The binder covered a patch near the C-terminal end of an NlpC/P60 domain-containing protein, where helix, strand and loop residues formed a surface of mixed hydrophobic and charged side chains. The binder was a nanobody, numbered here sequentially along its chain, as is the target. All structures and binding effects below are model predictions, not experimental findings.

Target sequence: MHPTNDFTDLLGTPFEQMKCWELVAEVYRRSGIELPNYTDVQMGDWQEIREPGEMNVLVFALYGKELDHVGVYIGAGNFIHATQKSGVCIEHISKYVPRLRHIYRWKGDTNG

Starting nanobody: EVQLVESGGGLVQAGGSLRLSCVASGITIGNKPMAWYRQPPGNERDWVATILEEGLLYADSVKGRFTVSRDNAKNTLYLQMNSLEPEDTATYYCWDNEDEIWGQGTLVTVSS

Predicted complex (target, then binder):
Amino acid sequence: MHPTNDFTDLLGTPFEQMKCWELVAEVYRRSGIELPNYTDVQMGDWQEIREPGEMNVLVFALYGKELDHVGVYIGAGNFIHATQKSGVCIEHISKYVPRLRHIYRWKGDTNG
Amino acid sequence: EVQLVESGGGLVQAGGSLRLSCVASGITIGNKPMAWYRQPPGNERDWVATILEEGLLYADSVKGRFTVSRDNAKNTLYLQMNSLEPEDTATYYCWDNEDEIWGQGTLVTVSS
Repeated sequence: MHPTNDFTDLLGTPFEQMKCWELVAEVYRRSGIELPNYTDVQMGDWQEIREPGEMNVLVFALYGKELDHVGVYIGAGNFIHATQKSGVCIEHISKYVPRLRHIYRWKGDTNG
Repeated sequence: EVQLVESGGGLVQAGGSLRLSCVASGITIGNKPMAWYRQPPGNERDWVATILEEGLLYADSVKGRFTVSRDNAKNTLYLQMNSLEPEDTATYYCWDNEDEIWGQGTLVTVSS
């Protein structure tokens, strides 16, 4: 059974067209939440949490030791992110656990 | 010299429990990303659990049965293993995600 996924039209979008933060912002916009531009992000707007839940932002040290990559957890161990090699794709978190550093929940009202 | 030293392995009957320890020296575990892996006999090393500054993640095969934790006063990472099954038989390794350092391993054998 194929699950319903509001993000199917994003898959394969080339990285030069939609980078990792831009993808996160688009996922949130589809849920009615307008995230700030990357340069305006305030960490006080996010709550670090213990276990991933749907819509949580995953933060990675993917290319080096600095925090340099983000994606959105969408359930059942899967997250959506934009990579240089594959563009926008859904992958299982287990492939990236060595690089995972933080899990954040947006502190804004998720009802609106 | 940086070392990770695992202990607490042994022979246990199915349904039993064990607690593994990983004592670090030469580094401070602190809130660093750390993980447990295991290598079943004749197989490749598999991810088991990861502890982040706040996050806790588990492989599906152990979720609900295993708990990763740490005690910073003792500079020690723990893996509590409950409801053990024969397929949990493996050498268990502690791993430092950032420095990419492995421990020597501790053997767990679960008999049916």

At the start, the nanobody's CDR2 lay along target residues E48, R50, P52, I93, L100 and R101. Its framework W47 rested on target S94 and V97, while CDR1 and CDR3 reached target R101 and P98. Each candidate changed the template, meaning the best nanobody so far, and was compared with it.

## Candidate 1: E53R and E54V

Changing E53R and E54V together in CDR2 was predicted to improve binding. Binder E53 had sat near target E48, negative beside negative, whereas R53 formed a salt bridge with it. V54 kept its predecessor's contact with target E48 and also reached I49 and R50. Removing acids near an acid probably helped, although neither change was isolated, and binder E98 lost its salt bridge to target R101. This candidate became the template.

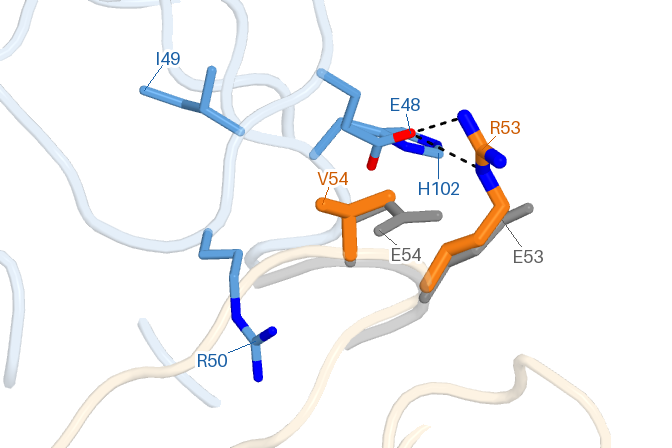
E53R and E54V beside target E48, I49, R50 and H102, with old side chains gray, new ones orange and target residues blue. Here and below, any dashes link polar atoms that lie close in one sampled model; the text counts only contacts that most of the models share.

## Candidate 2: L56P

L56P in CDR2 brought a large predicted loss. The backbone of L56 had hydrogen-bonded to that of target R50, and with proline the model could not place the binder reliably. Proline lacks an amide hydrogen and restricts the backbone, so it may have disrupted that pairing.

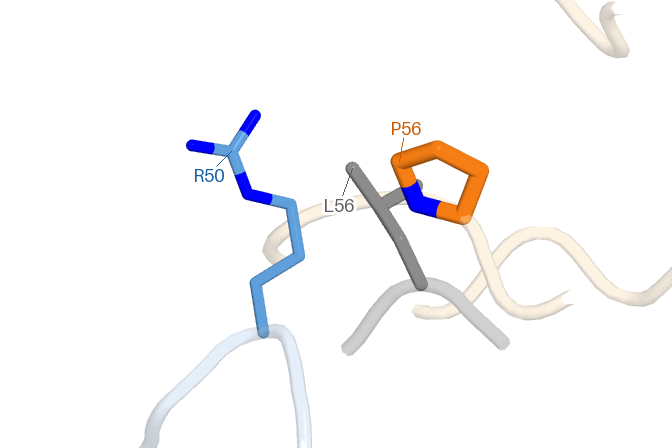
L56P with target R50.

## Candidate 3: L52W and L57I

The CDR2 pair L52W and L57I was far inferior by the score. Both leucines had lain against target L100 and I103, with L52 also meeting R101 and L57 meeting P52 and I93. No dependable complex emerged. A bulky indole or a branch next to the backbone could have spoiled this hydrophobic fit.

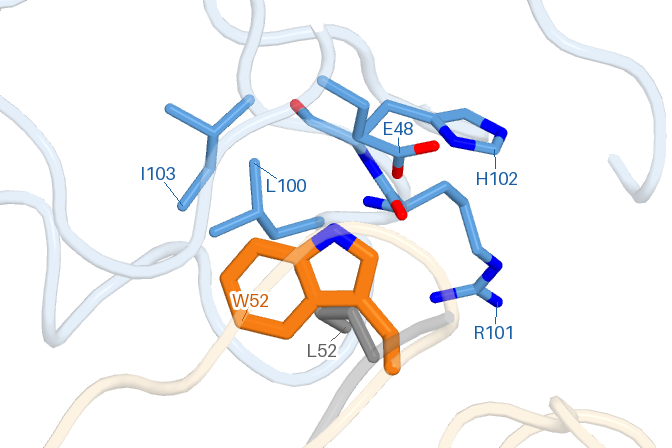
L52W, laid onto the earlier design's pose, with target E48, L100, R101, H102 and I103.

## Candidate 4: T50N

T50N in CDR2 was predicted to weaken binding. Threonine had only grazed target V97, while asparagine hydrogen-bonded to its backbone. The new contact does not explain the loss, though a polar amide may be costly to bury beside hydrophobic residues.

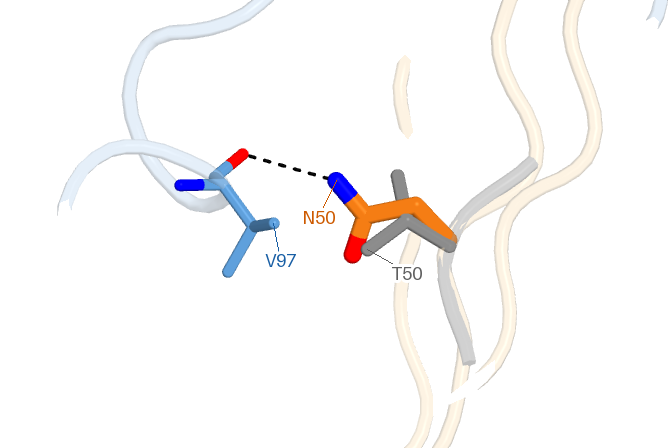
T50N with target V97.

## Candidate 5: L52Y

L52Y in CDR2 was predicted to impair binding severely. Leucine had fitted against target L100, R101 and I103, but tyrosine left the binding mode uncertain. As with tryptophan, a rigid ring was probably too large for the space.

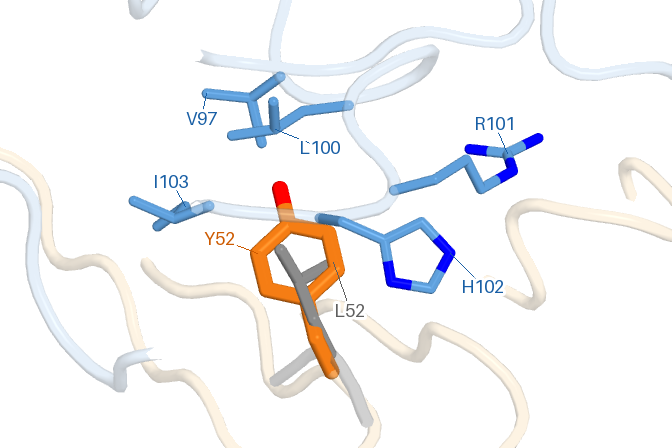
L52Y among target V97, L100, R101, H102 and I103.

## Candidate 6: G55L

With G55L in CDR2, the candidate was much inferior by the score. Glycine had made slight contact with target I49, R50 and I103, and the leucine variant had no convincing placement. Light contact at a glycine need not mean spare room, since the backbone itself may lie close to the target.

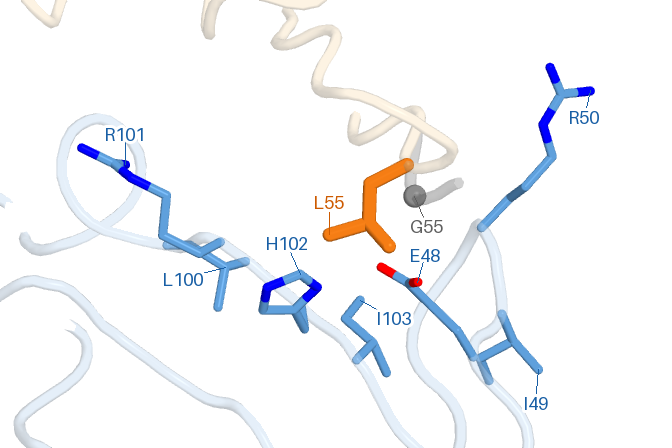
G55L beside target I49, R50, I103 and neighboring residues.

## Candidate 7: R53E and G55A

Combining R53E and G55A in CDR2 left predicted binding about the same. Position 53 gave up its salt bridge to target E48 and merely brushed H102. Alanine's methyl group settled against target R50 and I103, while binder L57 lost contact with target I93. Better packing may have offset the missing bridge, or the bridge may have mattered less than it appeared to. The template was kept.

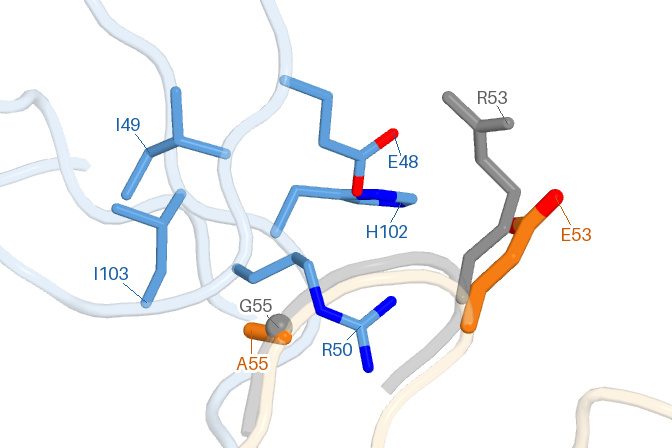
R53E and G55A with target E48, I49, R50, H102 and I103.

## Candidate 8: N97S

N97S in CDR3 gave a predicted gain. Asparagine had lightly touched target V97, P98 and R101, and serine stayed just within reach of the last two. No new bond at this position explains the result, but a smaller polar side chain may have let the loop settle more easily. This candidate became the template, carrying E53R, E54V and N97S.

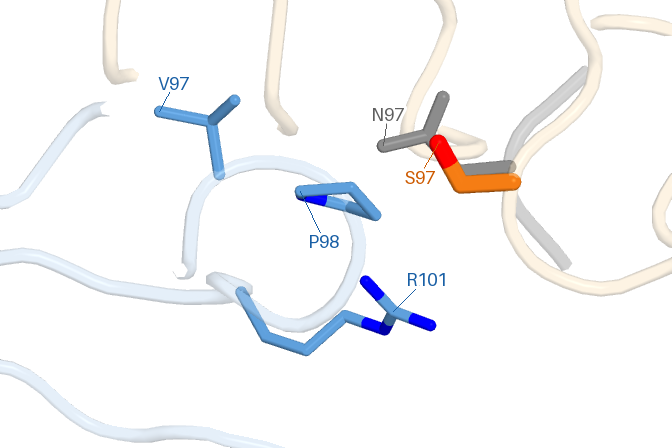
N97S with target V97, P98 and R101.

## Candidate 9: L57I and S97T

L57I in CDR2 with S97T in CDR3 was predicted to impair binding. Leucine had spanned target P52, L100 and I103, whereas isoleucine reached only I103. T97 pressed against target P98 and binder E98 regained its bridge to target R101, but binder V54 lost contact with target R50. Thinner CDR2 packing is a plausible cause, although the changes were not separated.

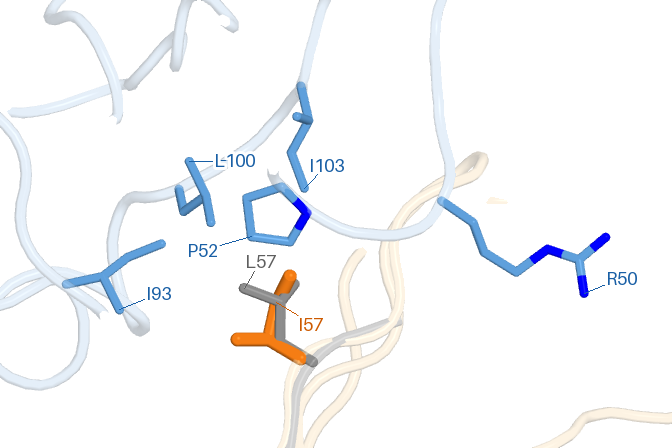
L57I with target R50, P52, I93, L100 and I103.

## Candidate 10: P33W

A large predicted loss followed P33W in CDR1. Proline had rested against target R101. Tryptophan kept that contact and added a hydrogen bond to the R101 backbone, and binder L52 gained contact with target I103. These additions do not account for the outcome. Proline's compactness or its hold on the loop's shape may have mattered more.

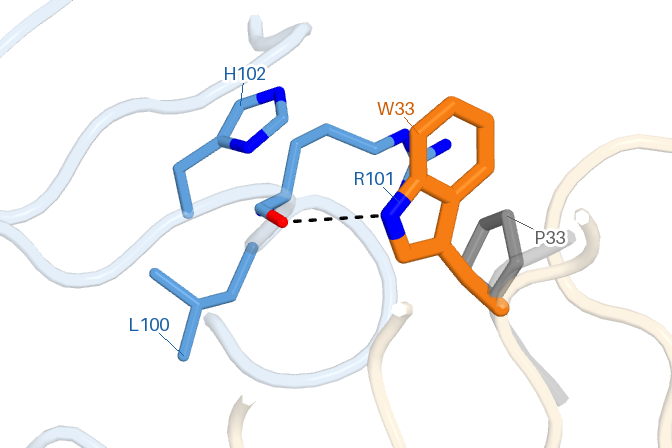
P33W with target L100, R101 and H102.

## Candidate 11: T50Y

T50Y in CDR2 was inferior by the score. Where threonine had skimmed target V97, tyrosine lay against V97, P98 and L100, hydrogen-bonding to their backbones and to R101. Binder S97 also gained hydrogen bonds to target P98 and R101. The richer contacts leave the loss unexplained. As with asparagine, replacing the small threonine may have cost more than the new bonds returned.

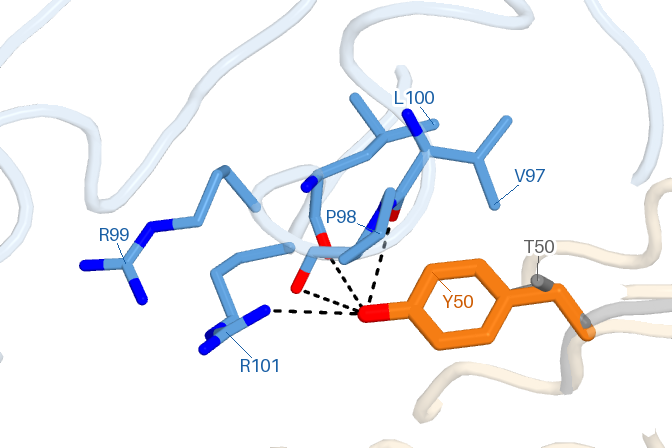
T50Y with target V97, P98, R99, L100 and R101.

## Candidate 12: L56R

L56R in CDR2 made no appreciable difference by the score. Arginine preserved the backbone hydrogen bond to target R50, although it brought a positive charge near that residue's own. Set beside the proline result, this suggests that position 56 contributed mainly through its backbone. The template retained leucine.

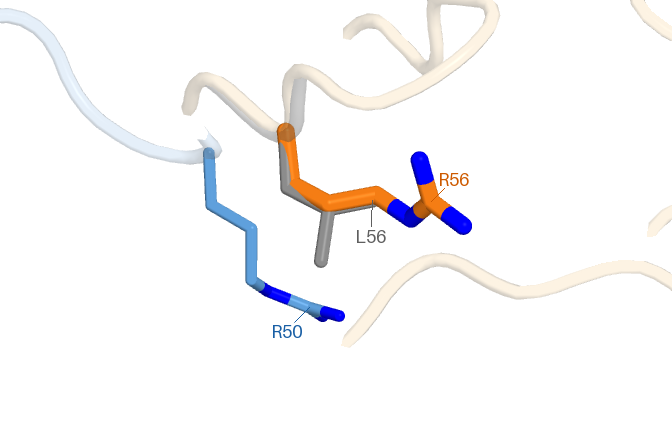
L56R with target R50.

## Candidate 13: R53Y

R53Y in CDR2 was predicted to weaken binding greatly. Arginine's salt bridge to target E48 gave way to a glancing contact from tyrosine. The missing bridge may not be the whole reason, because glutamate had been tolerated here alongside G55A. A bulky ring may also have suited the site less well than a flexible, charged chain.

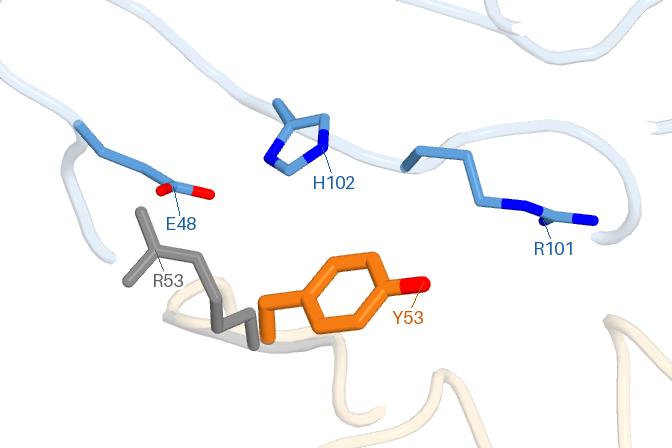
R53Y with target E48, R101 and H102.

## Candidate 14: T50L and S97D

Pairing T50L in CDR2 with S97D in CDR3 produced a large predicted loss. Both original residues had met the target only lightly. Leucine now lay against target V97 and L100, and aspartate formed salt bridges with target R99 and R101, while binder E100 lost its own bridge to R99. Aspartate may have competed with that glutamate, or leucine may have crowded the interface, but the contacts do not settle the cause.

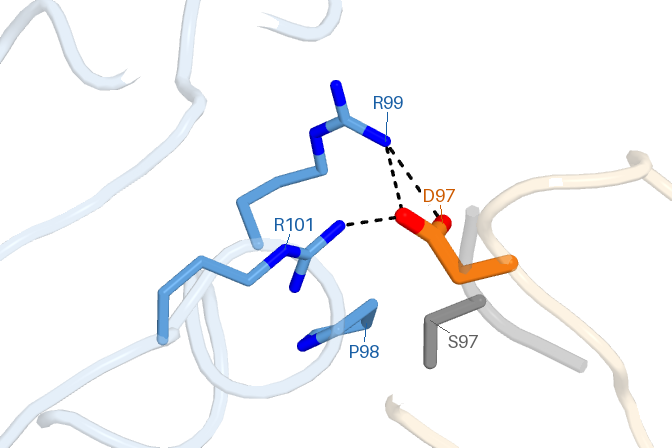
S97D with target P98, R99 and R101.

## Candidate 15: L52Y and R53T

The CDR2 changes L52Y and R53T proved far inferior by the score. They replaced the leucine against target L100 and R101 and the arginine paired with target E48, and the model found no trustworthy arrangement. L52Y alone had done likewise on the earlier template, so little can be inferred about threonine.

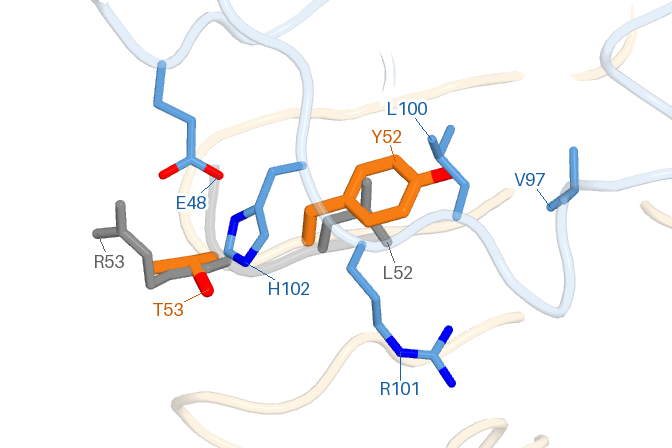
L52Y and R53T with target E48, V97, L100, R101 and H102.

## Candidate 16: G55Q and E100Y

G55Q in CDR2 with E100Y in CDR3 was predicted to impair binding sharply. Glutamine pressed into target I49, R50 and I103, which glycine had only grazed, and hydrogen-bonded to the I49 and I103 backbones. Y100 traded a salt bridge with target R99 for a hydrogen bond and packing, and binder S97 gained a backbone hydrogen bond to target R101.

However, binder L56 lost its backbone pairing with target R50, and binder L57 lost contact with target L100. Glutamine may have wedged CDR2 away, though the lost salt bridge could also have contributed.

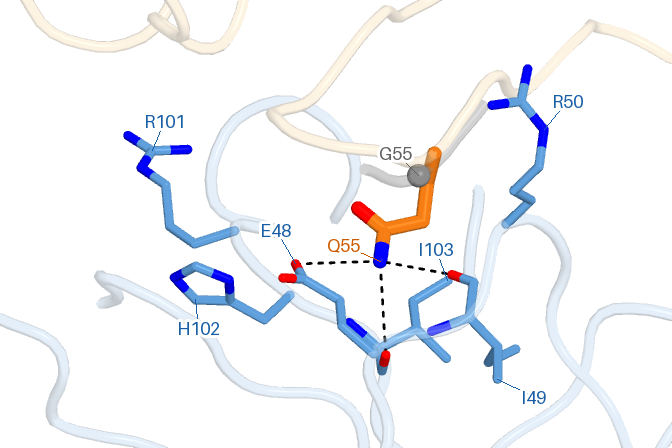
G55Q beside target I49, R50, I103 and neighboring residues.

## Candidate 17: G55W

For G55W in CDR2, the predicted loss was large. With the biggest side chain in place of glycine, next to target I49, R50 and I103, the binder could not be positioned with confidence. This agreed with the leucine and glutamine results in suggesting very little room.

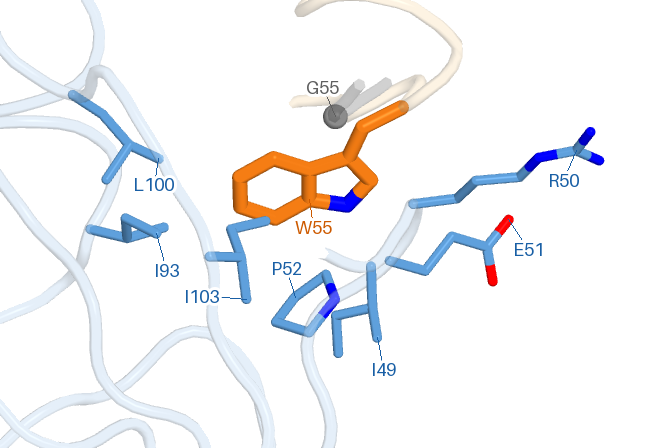
G55W beside target I49, R50, I103 and neighboring residues.

## Candidate 18: S97T and E98Q

S97T and E98Q, both in CDR3, were predicted to weaken binding. Threonine again leaned on target P98, which serine had only brushed. E98 had a backbone-mediated hydrogen bond with target K65, whereas glutamine made only faint contact with K65 and R101. The lost bond, the lost charge or the added methyl could each be responsible, and S97T was never tested alone.

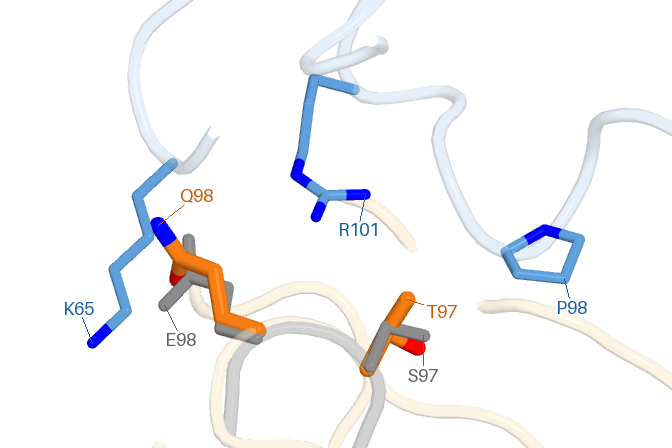
S97T and E98Q with target K65, P98 and R101.

## The final design and the target's preferences

The best design overall was candidate 8, carrying E53R, E54V and N97S. It was far superior to the start by the score, and its interface was predicted with moderate confidence.

Final nanobody: EVQLVESGGGLVQAGGSLRLSCVASGITIGNKPMAWYRQPPGNERDWVATILRVGLLYADSVKGRFTVSRDNAKNTLYLQMNSLEPEDTATYYCWDSEDEIWGQGTLVTVSS

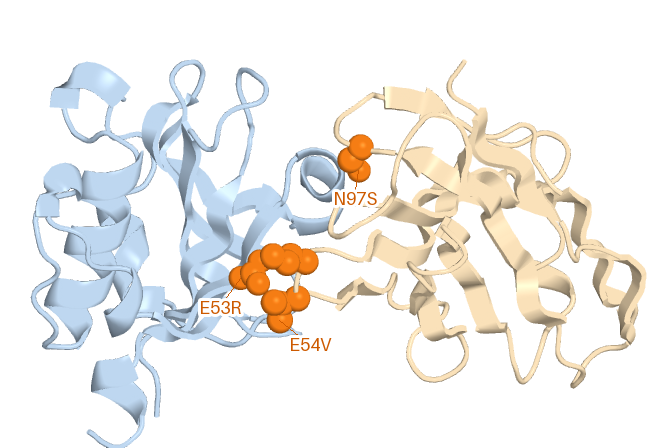
The whole final complex, with the target pale blue, the binder pale orange and side chains that differ from the start as orange spheres.

The predictions favor a closely fitted CDR2. That means leucines at binder positions 52 and 57 against the patch around target L100, and a backbone at 56 able to pair with target R50. Near target E48, they favor arginine at 53 with valine at 54 over the original acids. Position 55 appears to need glycine, or at most alanine.

Around this core, the predictions favor compact residues at binder P33, T50 and S97. Binder W47 covered target S94 and V97 but was never varied. Binder E98 and E100 met target K65 and R99, and were replaced only in pairs of changes that gave predicted losses.

The predictions argue against aromatic rings at binder positions 33, 50, 52 and 53, large side chains at 55, and proline at 56. On this surface, extra contacts from a larger side chain repeatedly came with weaker predicted binding, so preserving the existing fit is the favored course.